# Reading a nanobody interface with 6-carboxyhexanoate–CoA ligase

The starting design was a 117-residue nanobody (VHH) modelled against 6-carboxyhexanoate–CoA ligase from Aquificota, possibly a single domain of that enzyme.

Target sequence: MLLDRQIKELKKINQEIKKAGYNITPIIVGKFALTIYTQGMYPSNMISLLFPDIPLLEKVLKNLGFEKMGDFFVKEDIVVEVSKNFELITEGVFNQIEADGEIINVISLEDLLIDMMKQCVEGDETVCDLIKMLIKSYYSALDFHSIFRKAKDKRAVKKFREFQKSLYN

Starting nanobody: QVQLQESGGGLVQAGGSLRLSCKASGIISSFYMMTWYRQAPGKERELVALIAEDDKASTVDSVKGRFTISRDNVQNTVYLEMNNLKPEDTAVYYCNADRRFSIDAYWGQGTQVTVSS

The predicted pose of the binder on its target:
Amino acid sequence: MLLDRQIKELKKINQEIKKAGYNITPIIVGKFALTIYTQGMYPSNMISLLFPDIPLLEKVLKNLGFEKMGDFFVKEDIVVEVSKNFELITEGVFNQIEADGEIINVISLEDLLIDMMKQCVEGDETVCDLIKMLIKSYYSALDFHSIFRKAKDKRAVKKFREFQKSLYN
Amino acid sequence: QVQLQESGGGLVQAGGSLRLSCKASGIISSFYMMTWYRQAPGKERELVALIAEDDKASTVDSVKGRFTISRDNVQNTVYLEMNNLKPEDTAVYYCNADRRFSIDAYWGQGTQVTVSS
Repeated sequence: MLLDRQIKELKKINQEIKKAGYNITPIIVGKFALTIYTQGMYPSNMISLLFPDIPLLEKVLKNLGFEKMGDFFVKEDIVVEVSKNFELITEGVFNQIEADGEIINVISLEDLLIDMMKQCVEGDETVCDLIKMLIKSYYSALDFHSIFRKAKDKRAVKKFREFQKSLYN
Repeated sequence: QVQLQESGGGLVQAGGSLRLSCKASGIISSFYMMTWYRQAPGKERELVALIAEDDKASTVDSVKGRFTISRDNVQNTVYLEMNNLKPEDTAVYYCNADRRFSIDAYWGQGTQVTVSS
């Protein structure tokens, strides 16, 4: 039940960040965001977080018993990555999701798909198939105009158009 | 699908050394992070070592200076060299791999390490 323990640790992190006076908690990005959107179907071994005050986030992690290992913080089998990839969040847009009575901040599905597409355009067909499945599952909620505006790689735009068209078959 | 298989465990006396291997059925250079975990009976599983995609390696403080993680991208194998072994290192050791995005969880079956005094 790694996911349940990951969410419990995330709640503790968010509580400590709020106690430090922040109104916004760290934003979940990367594969753990995929885990959240898929309700655990695609698990991740790590929680990847973006937060503007990196020294504060690292201090909070250390106070919660995590040990720093490069860009990773480890407590038993729980791994937290302190991400510096701030370009993953565009236009200040992210989602809020309720998990176990707590509001958590997660990268928008559009920005997550753009991040995943980097791997697909490099030839990872399994990630391409995963993107197709997510587009099909979230079709009515996706803002394709936003995706086409934000995706800067011409190969990514082409793939998104192809995947969008496949919904009509 | 990538499969991981650990080997190299066994019985060793305190102060001894072992080298664990984790052989992958696929190319490991595409993995974001590869890790060794251990679990003793009745205890929580714990991470002991990790190696990132840029080959930066780290270990937890309890094994620092004794354990070294490395990988060979030609052989698609991750290693854990364990020196100056102590009875408290007795556990089943698991290899794990993480990609930035994937549909699968990548865990080995584990290899037993037993350190006698």

Numbering runs sequentially along each chain and follows no antibody scheme. The binder's CDR3 loop reached toward the target's helices, with Phe101 lying against target Gly30, Lys31, Leu112, Asp115, Met116 and Val127. Its CDR1, CDR2 and framework covered a strand surface bearing target Met46, Met69, Phe72 and Val74.

All structures and effects here were computed by comparing predicted complexes, and none was measured. Each trial modified the baseline, the best design up to that point.

## 1. Tyr32Asn

With Tyr32Asn, the binder was predicted to bind the target less readily. In CDR1, Tyr32 had rested against target Met46, Phe72 and Glu81 and hydrogen-bonded to Glu81. The shorter asparagine only grazed Met46, so the loss probably reflected both the missing ring and its polar tip.

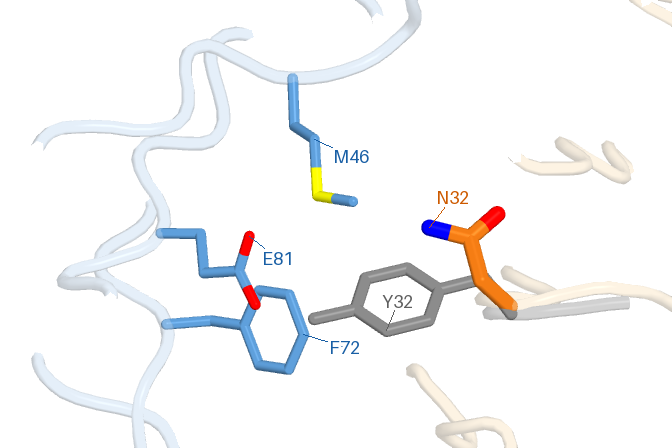
Tyr32Asn near target Met46, Phe72 and Glu81, with the old side chain in gray, the new one in orange and target residues in blue. In every panel, a dashed line is a polar contact in that particular model; some don't hold up in repeat predictions, and the text doesn't count them.

## 2. Asp98His

Predicted binding deteriorated sharply after Asp98His. Asp98, in CDR3, had formed a salt bridge with target Lys31 and lain against Met46. The histidine variant could not be placed with confidence, but removing a negative charge beside a lysine was a plausible cause.

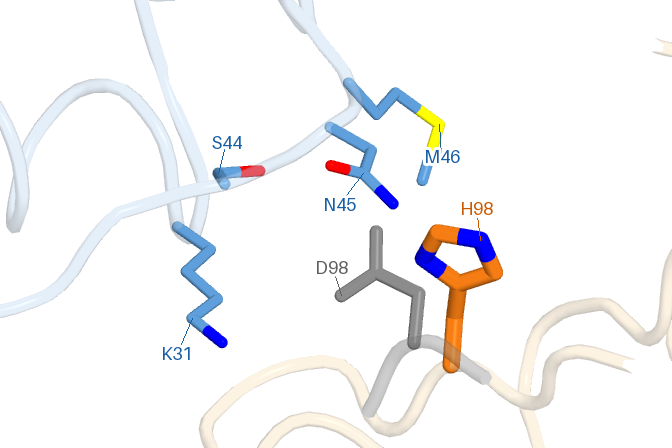
Asp98His with target Lys31, Ser44, Asn45 and Met46.

## 3. Asp104Ser

There was reason to expect that Asp104Ser would make binding much weaker. Both the aspartate and the serine at this CDR3 position only brushed target Lys31, so the contacts did not explain the result.

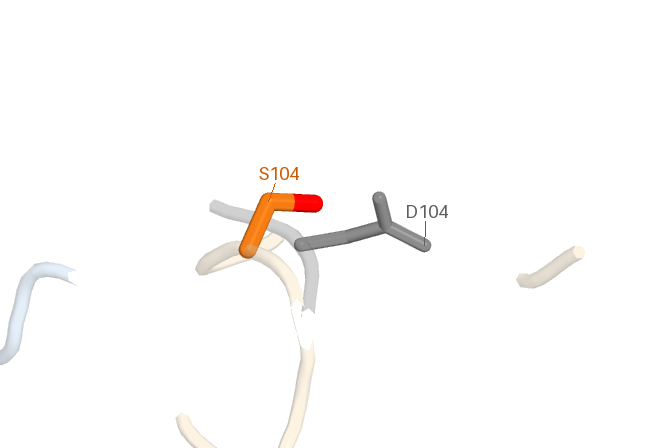
Asp104Ser, with no target residue near enough to be drawn.

## 4. Ser58Ile

Against this target, Ser58Ile made for a far worse predicted binder. Ser58, in CDR2, had sat against target Met69, and the variant yielded no reliable binding arrangement. Isoleucine might seem a natural partner for methionine, but its branched bulk may not have fitted here.

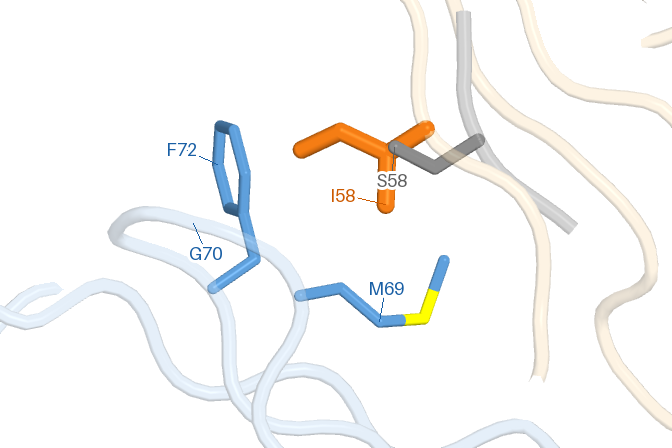
Ser58Ile beside target Met69, Gly70 and Phe72.

## 5. Tyr32Trp

Carrying Tyr32Trp, the binder was expected to engage the target less readily. Tryptophan kept contact with target Met46 but gave up Phe72 and Glu81, including the hydrogen bond. Since a smaller polar residue and a larger aromatic had both fallen short, the site seemed to favor tyrosine's particular shape and hydroxyl.

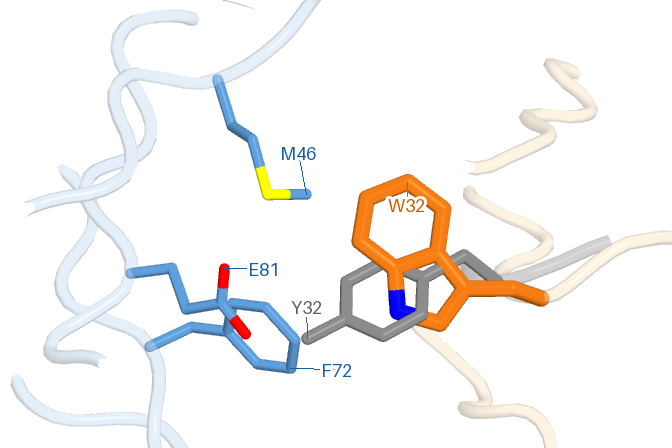
Tyr32Trp with target Met46, Phe72 and Glu81.

## 6. Ser102Gly

Modelled binding improved after Ser102Gly, and this design became the baseline. The CDR3 serine had hydrogen-bonded to target Lys31, whereas glycine only skimmed Thr126, Val127 and Leu130. Elsewhere, binder Val60 gained contact with target Glu67, and binder Asp98 with Asn45. Binder Arg45 lost its salt bridge to Asp77, and binder Ile103 left Tyr42 and Leu130.

These mixed changes offered no clear explanation. Glycine permits backbone angles that other residues resist, which may have let the loop settle more comfortably.

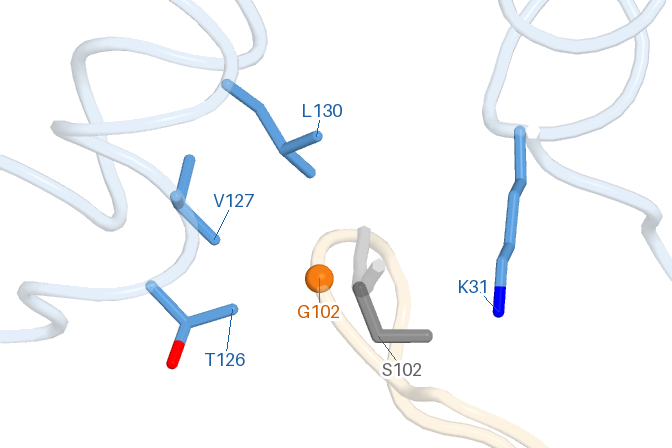
Ser102Gly near target Lys31, Thr126, Val127 and Leu130.

## 7. Asp98Arg

Asp98Arg was expected to weaken binding greatly. In the new baseline, Asp98 hydrogen-bonded to target Asn45 and rested against Asn45 and Met46. With arginine, the placement was too uncertain to read contacts. A long, positive side chain would plausibly clash with nearby target Lys31, and, like histidine, it removed the acid.

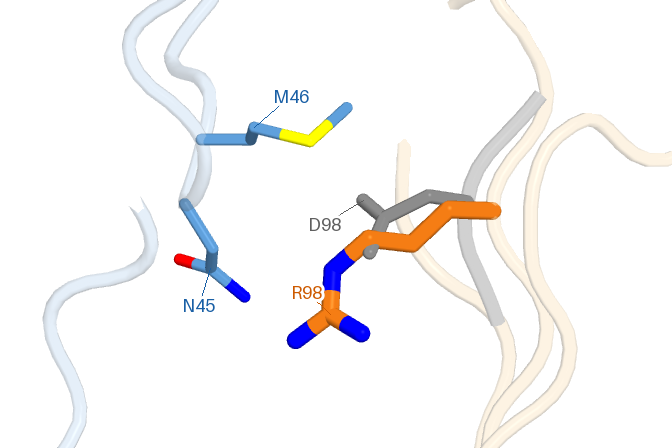
Asp98Arg next to target Asn45 and Met46.

## 8. Arg100Ser

Arg100Ser made for a much poorer binder in the prediction. In the baseline, this CDR3 arginine formed a salt bridge with target Asp115, while serine made only glancing contact with Lys31 and Gln119. Binder Asp98 regained its bridge to Lys31, but binder Tyr32 and Met33 both lost target Met46, and binder Val60 lost Glu67. The arginine's charge pair may therefore have helped seat the wider interface.

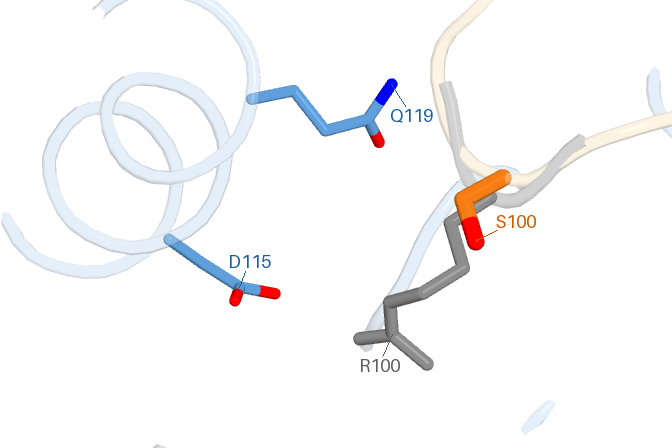
Arg100Ser with target Asp115 and Gln119.

## 9. Asp98Glu

With Asp98Glu, the binder was predicted to bind more readily, and the substitution joined Gly102 in the baseline. Aspartate had touched target Asn45 and Met46. Glutamate lay against Lys31, Ser44 and Asn45, forming a salt bridge with Lys31 and hydrogen bonds to Ser44 and the Asn45 backbone. Binder Ile103 also returned to target Tyr42 and Leu130.

One extra methylene apparently let the carboxylate reach several partners at once. Read alongside histidine and arginine, this suggested that the site favored negative charge first, then sufficient reach.

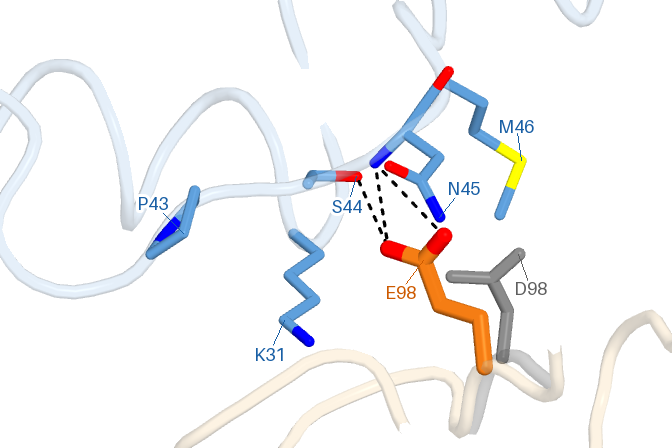
Asp98Glu among target Lys31, Pro43, Ser44, Asn45 and Met46.

## 10. Ile103Pro

Computed binding remained comparable after Ile103Pro, so the baseline was kept. Isoleucine in CDR3 had contacted target Tyr42, Thr126 and Leu130, and proline retained only Thr126. Binder Arg99 and Gly102 gained backbone hydrogen bonds to target Lys31, and binder Asp104 gained a salt bridge to it, while binder Arg100 lost its bridge to Asp115.

The gains and losses may have balanced. The Arg100 bridge was evidently dispensable in this setting, so its loss alone might not account for the serine result at position 100.

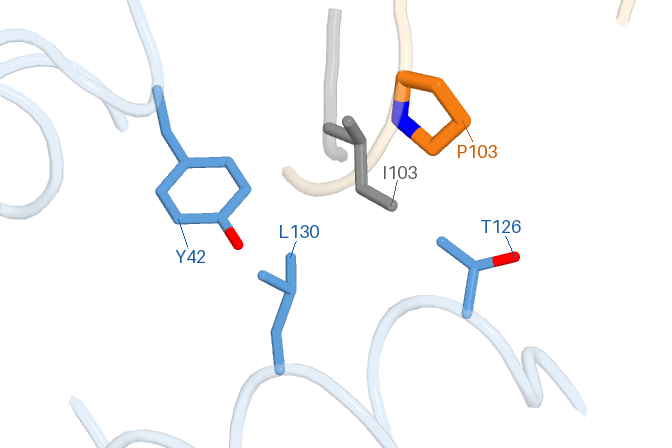
Ile103Pro near target Tyr42, Thr126 and Leu130.

## 11. Leu50Val

There was reason to expect weaker binding from Leu50Val. Both residues at this CDR2 position lay against target Met69 and Phe72, so the list of partners did not explain the difference. The shorter valine may have filled that hydrophobic patch less snugly.

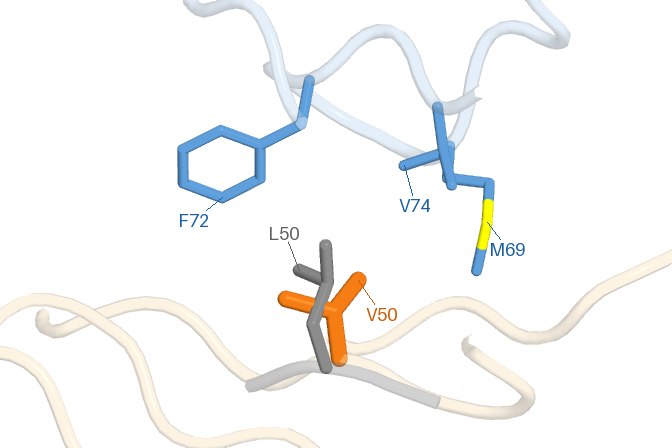
Leu50Val with target Met69, Phe72 and Val74.

## 12. Ile103Leu

Ile103Leu left the binder essentially unchanged in predicted binding, and the baseline retained isoleucine. Leucine kept target Tyr42 and Thr126 but lost Leu130. Together with proline, this suggested that the position accepted several nonpolar shapes and did not depend on reaching Leu130.

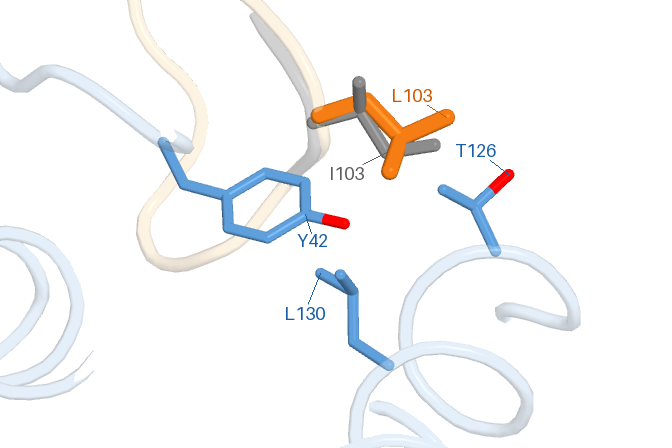
Ile103Leu beside target Tyr42, Thr126 and Leu130.

## 13. Gly102Ser and Ala105Ile

Bearing both Gly102Ser and Ala105Ile, the binder was predicted to bind far less readily. Gly102 had lightly touched target Lys31, Leu34, Tyr42, Val127 and Leu130, and serine instead made a backbone hydrogen bond to Lys31. Ala105, also in CDR3, had only grazed Lys31 and Asn45, whereas isoleucine settled against Pro43 and Ser44.

Binder Arg100 gained a backbone hydrogen bond to target Gln119, but binder Phe101 lost its packing there, and binder Tyr32 let go of Glu81. Restoring serine was a reasonable suspect, given the earlier preference for glycine, although this pair could not assign the blame.

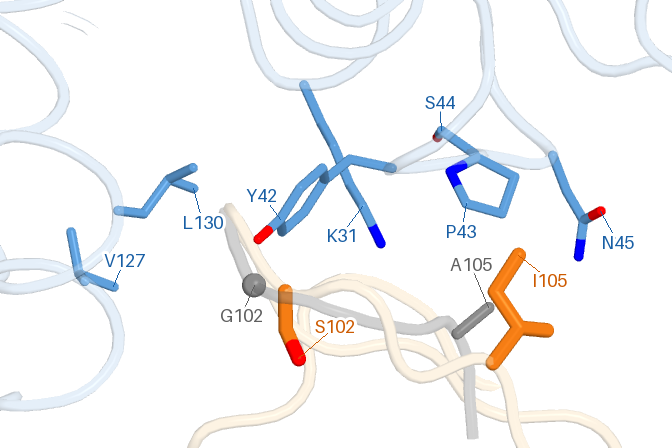
Gly102Ser and Ala105Ile with target Lys31, Tyr42, Pro43, Ser44, Asn45, Val127 and Leu130.

## 14. Met34Leu and Ala105Ile

Predicted binding improved after Met34Leu and Ala105Ile together, and both entered the baseline. Binder position 34, in CDR1, had no consistent target contact with either side chain. Ile105 replaced alanine's faint contacts with packing against target Pro43, Ser44 and Asn45, and binder Asp104 gained a backbone hydrogen bond to Lys31.

Better coverage of that target loop was a plausible contribution, but Leu34 could have acted from within the nanobody. Neither substitution was tested alone, so the gain belonged to the pair.

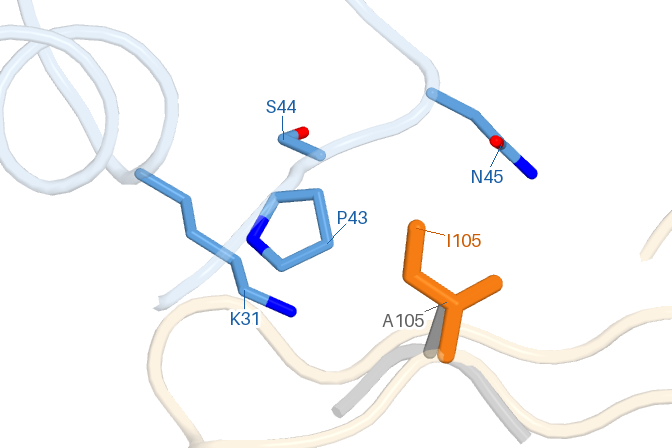
Ala105Ile near target Lys31, Pro43, Ser44 and Asn45.

## 15. Ile105Gln

Ile105Gln was expected to weaken binding, and the baseline stood. Glutamine kept contact with target Pro43 and hydrogen-bonded to Asn45, but gave up isoleucine's packing on Ser44 and Asn45. Binder Glu98 also lost its salt bridge to Lys31. The new hydrogen bond apparently did not repay the lost nonpolar fit and the disturbance nearby.

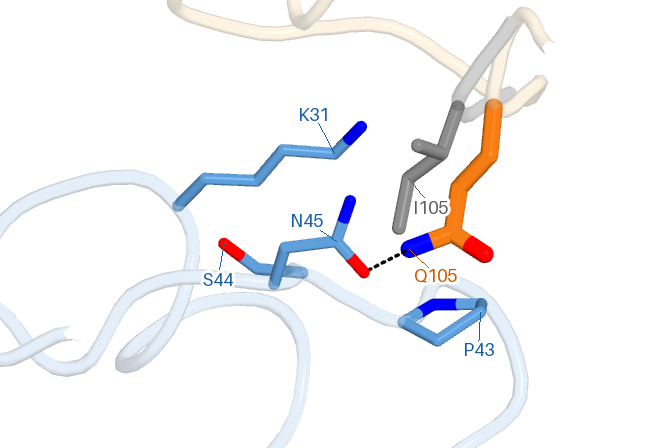
Ile105Gln with target Lys31, Pro43, Ser44 and Asn45.

## The best design

The best design came from trial 14 and carried Met34Leu, Asp98Glu, Ser102Gly and Ala105Ile. It was predicted to bind far better than the starting nanobody, with a confidently modelled interface.

Final nanobody: QVQLQESGGGLVQAGGSLRLSCKASGIISSFYMLTWYRQAPGKERELVALIAEDDKASTVDSVKGRFTISRDNVQNTVYLEMNNLKPEDTAVYYCNAERRFGIDIYWGQGTQVTVSS

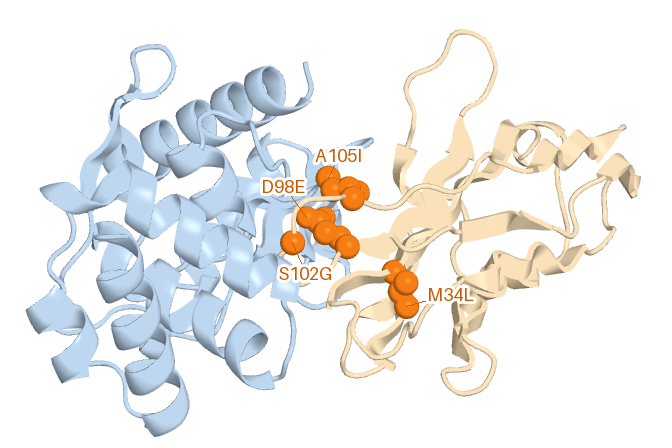
The whole final complex, with the target in pale blue, the binder in pale orange and side chains that differ from the start as orange spheres.

## What this target wants from a binder

In CDR3, the predictions favored an acid at binder position 98, preferably glutamate, to engage target Lys31, Ser44 and Asn45. They also favored Arg100 facing target Asp115, glycine at 102 and aspartate at 104. Isoleucine suited position 105 better than glutamine against the target's Pro43–Asn45 loop, while position 103 accepted isoleucine, leucine or proline. Binder Phe101 lay extensively against the target's helices, although it was never varied.

On the strand surface, the predictions favored binder Tyr32 for target Met46 and Glu81, Leu50 for Met69 and Phe72, and the small Ser58 beside Met69. Binder Met33 and framework residues such as Leu47 added untested support.

The predictions argued against histidine or arginine at 98, serine at 100, 102 or 104, isoleucine at 58, valine at 50, and asparagine or tryptophan at 32. A hydrogen bond did not guarantee an advantage, as Ser102 and Gln105 showed, so the fit of the whole loop appeared to matter more than any single polar contact.